# Side-chain replacements in a minibinder for leucine-rich repeat-containing protein 51

The target is leucine-rich repeat-containing protein 51 from the Schistosomatidae, a family of blood flukes. The site spreads over strands, loops and parts of helices, and it mixes aromatic side chains with charged and polar ones.

Target sequence: MTELADKKSDDESFGIFQPLDYSFLNIKNLSDLPVCSPRIIPSINSVIKKDINGKWISQTLKINNNQIEDISTLPIVVYELLGDTSNLTWLDLSCNNIPSIPNSFSSLKHLKIIYMHGNKIATFQEVIKLRQLPKLTKLTLHGNPIEKEKGYFHTVLSILPNLVTLDFTGISRADKQTAALIRRPGQNKH

The binder has 65 residues and two helices, and it starts as: PRPLTPDDFARLFLRLERELSRFLDRALAGVDPEERRAIRRPAYFVFKQTFDNFAAAYYDYFANN

No experiment stands behind these structures or binding outcomes; all are computed predictions. Each mutant is made from, and compared with, the incumbent, meaning the best design so far.

1. F13Y adds a hydroxyl to a ring in the binder's first helix that rests against the target's F168. Would you keep this mutant or drop it? Drop it; predicted binding suffers badly. No reliable bound structure emerges. The hydroxyl may be awkward to accommodate, but the contacts do not explain so large a loss.

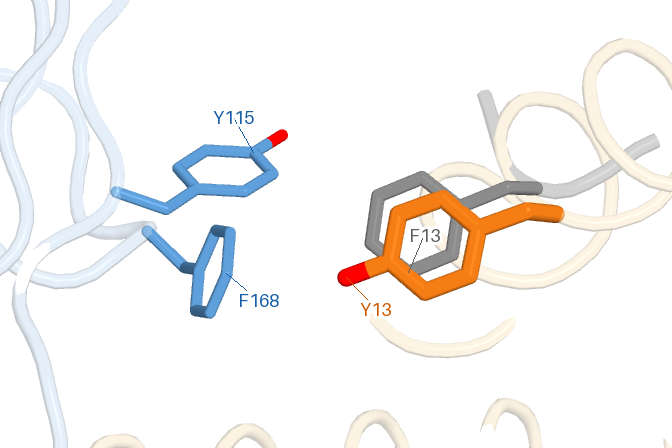
F13Y beside target Y115 and F168, with the old side chain in gray, the new one in orange and target residues in blue. In every panel, a dashed line is a polar contact in that particular model; the text follows the consensus of the predictions, so the two can differ.

2. L16I changes a first-helix residue with no consistent target contact. It comes with K48E, which reverses the charge of a second-helix lysine that forms a salt bridge with the target's D92, touches its Y115 and H117, and lies near its K62. Is predicted binding diminished? Yes, greatly. The binder cannot be placed with confidence. Repulsion between glutamate and target D92 is a plausible cause, although L16I may contribute.

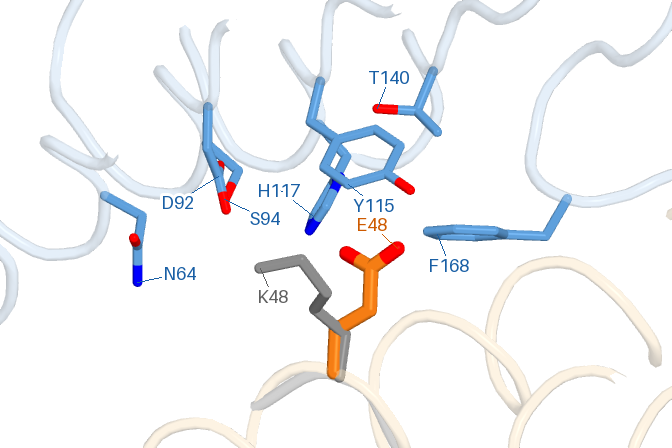
K48E laid onto the incumbent's pose, near target D92, Y115 and H117.

3. K48R keeps the positive charge of the lysine paired with target D92. How does this mutant bind compared with the incumbent? Far more weakly, the prediction says. Its position on the target is uncertain. Charge alone seems insufficient, perhaps because arginine's broad tip fits poorly beside the target's Y115 and H117.

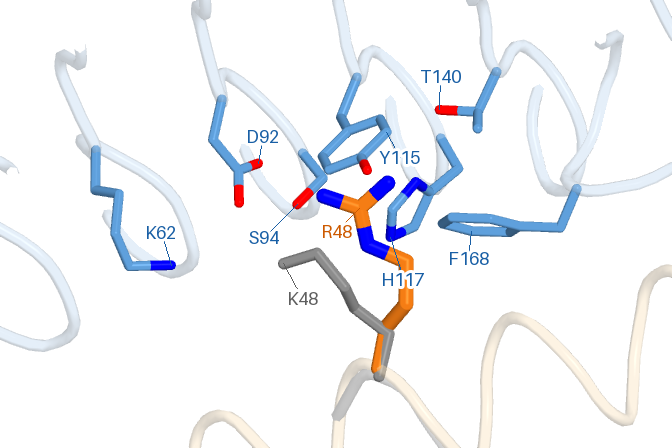
K48R laid onto the incumbent's pose, near target K62, D92, Y115 and H117.

4. N53R replaces a second-helix asparagine that lies against the target's F24. Would you keep it? Keep it; predicted binding improves, and this mutant becomes the incumbent. Arginine touches the same residue. Its long chain and flat, charged tip may cover the aromatic ring better, though no new partner appears to explain the gain.

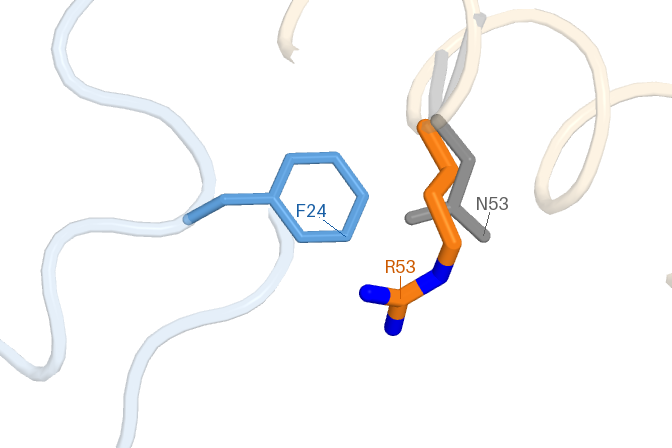
N53R beside target F24.

5. R41Y replaces a second-helix arginine that touches the target's H142 and forms a salt bridge with its E147. A63V enlarges an alanine that grazes target I40 and P42. Is binding expected to diminish? Yes, sharply. The tyrosine contacts target H142, E147 and Y152 and hydrogen bonds to D167, while the valine meets target P42. The salt bridge to E147 disappears, as does one between binder R37 and target D175. Lost charge pairing is a likely cause, but neither replacement is tested alone.

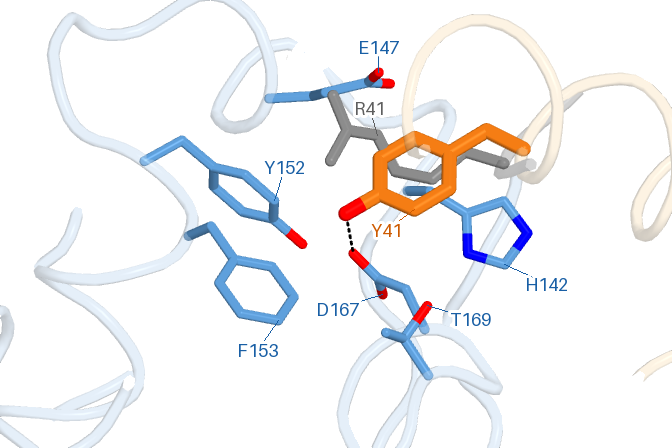
R41Y among target H142, E147, Y152 and D167.

6. F45W enlarges a second-helix ring seated against the target's C95, H117, G118 and H142. D52H replaces an aspartate that touches target F24, pairs with K62 and hydrogen bonds to N64. How does this mutant compare with the incumbent? It is predicted to bind much more weakly. No dependable complex emerges. Crowding by tryptophan, loss of the aspartate's polar bonds, or both could be responsible.

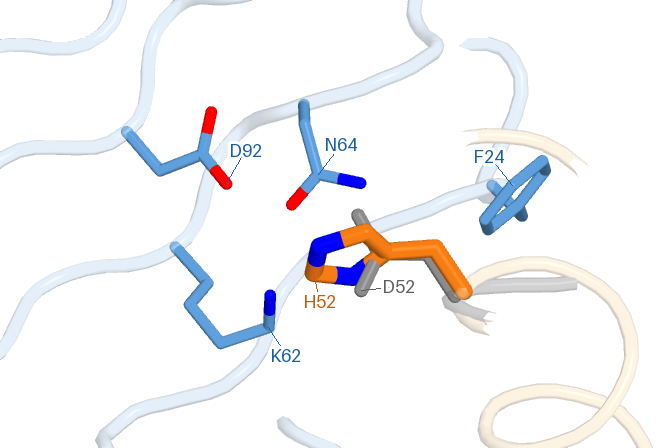
D52H laid onto the incumbent's pose, near target F24, K62, N64 and D92.

7. F45I alone puts a branched side chain in place of the ring lying on target C95, H117, G118 and H142. Keep it or drop it? Drop it; computed binding suffers severely. The bound arrangement is unresolved. Isoleucine is also hydrophobic, so this patch probably favors phenylalanine's particular size and flat shape.

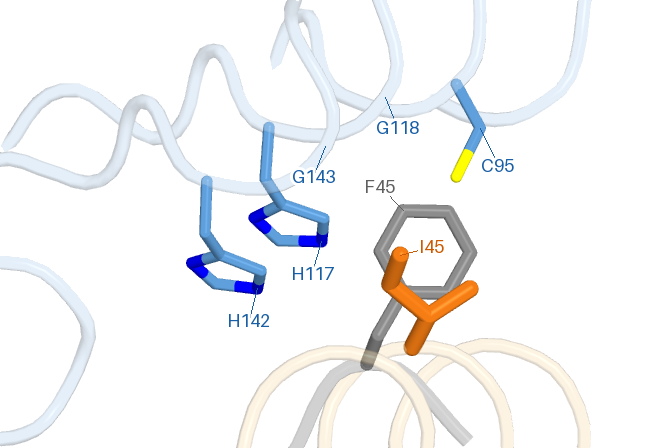
F45I beside target C95, H117, G118 and H142.

8. K48N shortens and neutralizes the lysine that pairs with target D92 and now touches Y115, H117 and F168. R53A trims the arginine lying on target F24. Is predicted binding diminished? Yes, by a wide margin. There is no trustworthy placement to inspect. Both replacements give up reach and positive charge, so either could contribute.

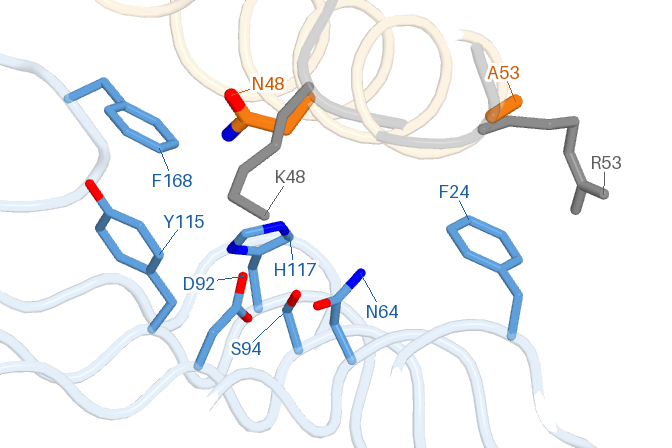
K48N and R53A laid onto the incumbent's pose, near target F24, D92, Y115 and H117.

9. F45Q puts a polar amide where the ring meets target C95, H117, G118 and H142. A56W greatly enlarges a second-helix alanine touching target F24 and R39. How does the mutant bind relative to the incumbent? Much more weakly, as modelled. It finds no convincing position on the target. Losing the ring may again be costly, though the tryptophan could also crowd its neighbors.

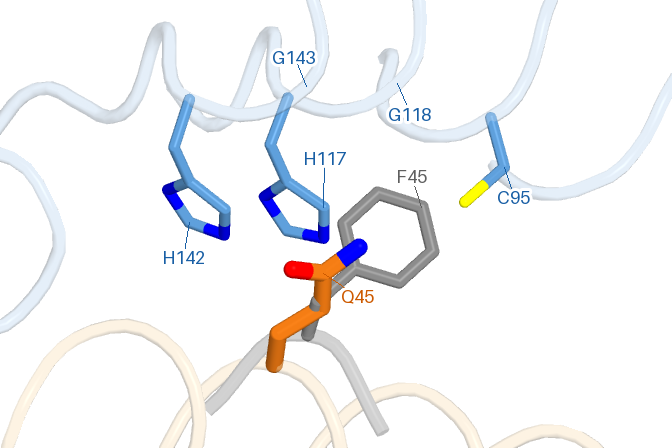
F45Q beside target C95, H117, G118 and H142.

10. R15M changes a first-helix arginine that only brushes target A5. K48M swaps the lysine paired with target D92 for an uncharged chain of similar shape. Would you keep the pair? Drop it; predicted binding suffers. Binder M15 has no stable contact, while M48 still touches target Y115 and F168 but loses D92 and H117. The decline is milder than in the other mutants at position 48 so far, suggesting that a slender chain preserves some of lysine's fit, although R15M's share is unknown.

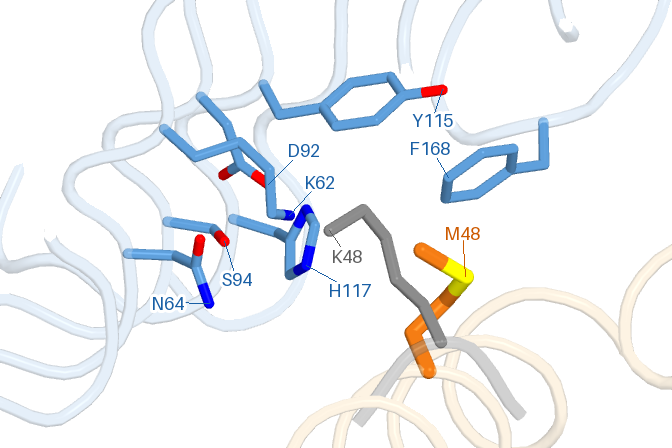
K48M among target D92, Y115, H117 and F168.

11. Q49V replaces a second-helix glutamine that hydrogen bonds to the target's N65. Is predicted binding diminished? No, it is about the same, and the incumbent stays. Valine only skims target F24 and C95. Elsewhere, binder T5 loses contact with target I44, and binder K48 with target F168. The hydrogen bond seems dispensable, perhaps because water can satisfy the same groups.

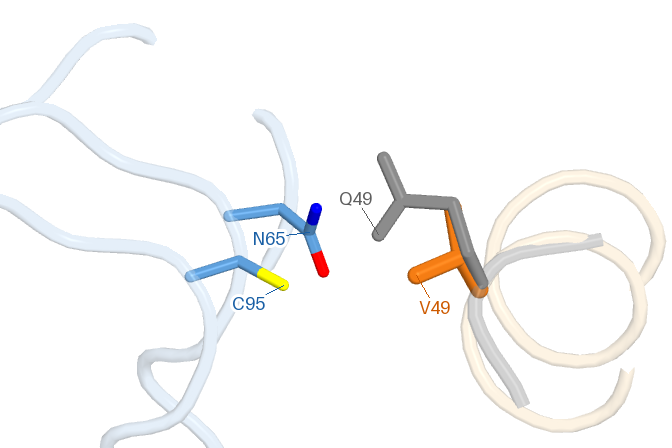
Q49V beside target N65 and C95.

12. Y44F removes the hydroxyl from a second-helix ring resting on the target's F168. How does this mutant compare with the incumbent? It is predicted to bind more tightly, so Y44F is carried forward with N53R. The ring still meets F168, and binder F13 gains contact with target W90. A wholly nonpolar ring may suit this aromatic patch because it has no hydroxyl to strip of water.

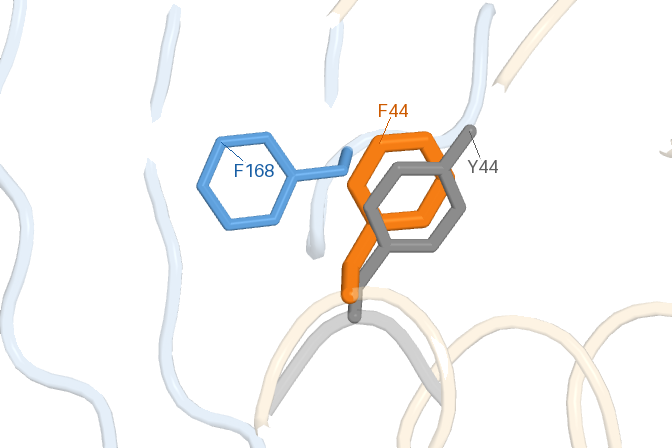
Y44F beside target F168.

13. K48R returns in the updated incumbent, where the lysine still pairs with target D92 and touches Y115, H117 and F168. Keep it or drop it this time? Drop it; predicted binding again falls steeply. The binder has no reliable placement. The same result in two backgrounds strengthens the inference that this spot selects for shape as well as charge.

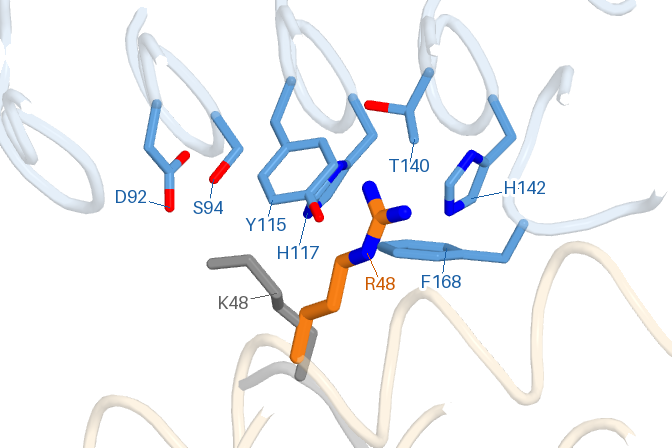
K48R laid onto the incumbent's pose, near target D92, Y115, H117 and F168.

14. D7L replaces a first-helix aspartate that touches target Q18 and hydrogen bonds to its backbone. Y59L replaces a second-helix tyrosine lying on target R39 and I41. Is predicted binding diminished? No, it is enhanced, and both replacements join the incumbent. Binder L7 contacts target I16, Q18 and P19, with a backbone hydrogen bond to Q18, while L59 keeps the tyrosine's partners. Binder T5 gains a hydrogen bond to target Q18, though binder A10 and F13 lose touch with target P19 and W90, respectively. Broader packing around position 7 may help, but the credit belongs to the pair.

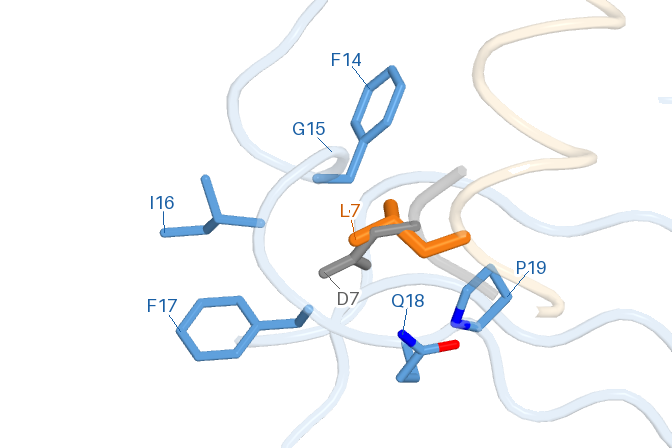
D7L beside target I16, Q18 and P19.

15. L7E puts an acid in place of the leucine touching target I16, Q18 and P19. How does this mutant bind? About as well as the incumbent, by prediction, so leucine stays. Glutamate retains I16 and P19, but both hydrogen bonds to Q18 go. Binder R11 now meets target I16, and binder F13 regains target W90. Glutamate's carbon stem may supply enough packing to stand in for leucine.

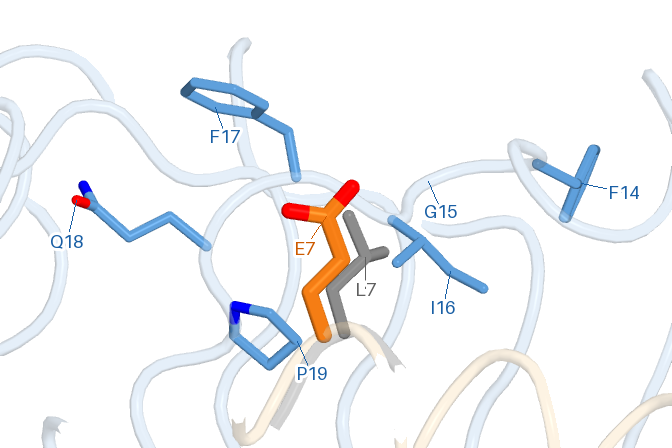
L7E beside target I16, Q18 and P19.

16. F13R substitutes a charged chain for the ring touching target Y115 and F168. F62I changes a residue near the binder's end that grazes target I41. Would you keep this mutant or drop it? Either way; predicted binding hardly shifts, and the incumbent remains. The arginine lightly touches target W90 and Y115, the isoleucine brushes target P42, and binder D52 loses its hydrogen bond to target N64. The contacts do not explain why arginine is tolerated here when tyrosine, in the starting design, is not.

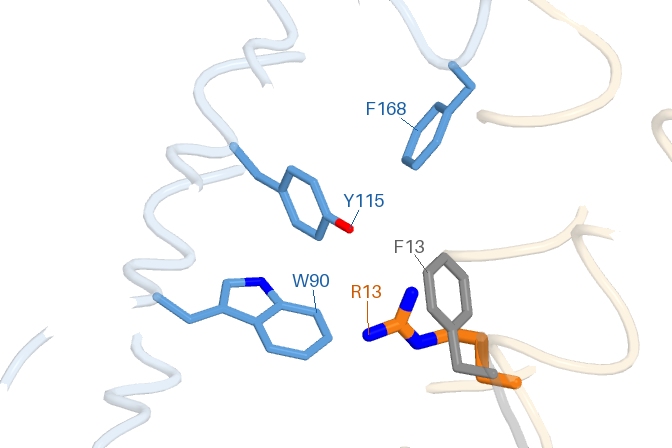
F13R among target W90, Y115 and F168.

17. D60E lengthens a second-helix acid that rests against the target's R39 and forms a salt bridge with it. Is predicted binding diminished? No, it is essentially unchanged, and the incumbent holds. Glutamate keeps the bridge without the packing, and binder A56 gains a backbone hydrogen bond to target R39. That flexible arginine can probably accommodate either acid.

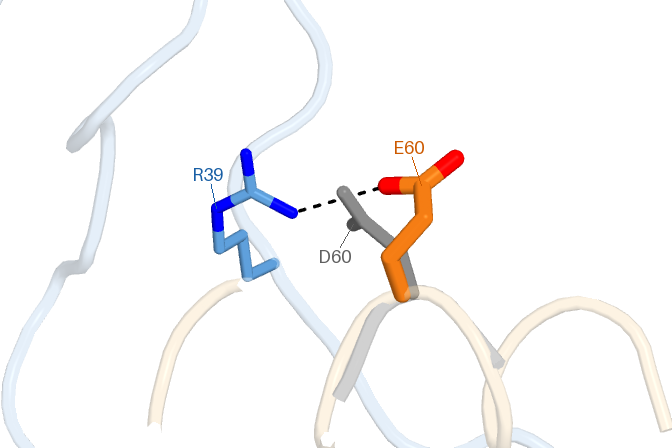
D60E beside target R39.

The best design overall is mutant 14, which carries D7L, Y44F, N53R and Y59L. It is predicted to bind far better than the start, and its interface is modelled with confidence.

Its sequence: PRPLTPLDFARLFLRLERELSRFLDRALAGVDPEERRAIRRPAFFVFKQTFDRFAAAYLDYFANN

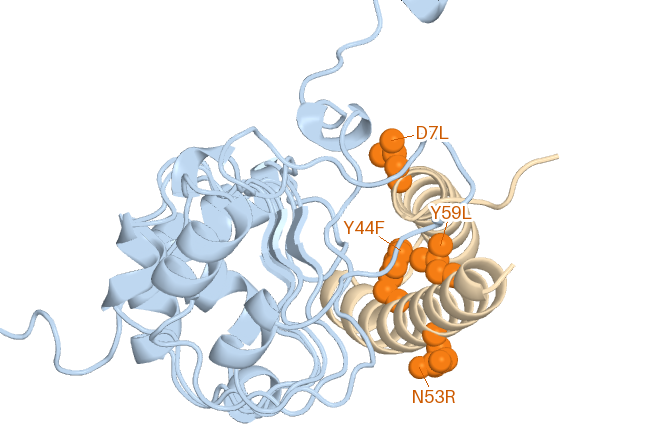
The final complex, with the target in pale blue, the binder in pale orange and side chains that differ from the start as orange spheres.

What does this target want from a binder? The predictions favor a second helix that presents phenylalanine at 45 to the target's C95, H117, G118 and H142, and lysine at 48 to its D92. They also favor keeping arginine at 41 near target E147 and D167, and aspartate at 52 near target K62, although that evidence comes only from paired replacements.

Around this core, the predictions prefer phenylalanine to tyrosine at 44, against target F168, and arginine to asparagine at 53, against target F24. Leucines at 7 and 59 are favored as a pair. There is room for glutamate at 7, valine at 49 and either acid at 60, while position 13 follows no simple rule.

The changes to avoid, on these predictions, are tyrosine at 13 and any of the tested departures from binder F45 and K48, including the seemingly conservative swap of lysine for arginine.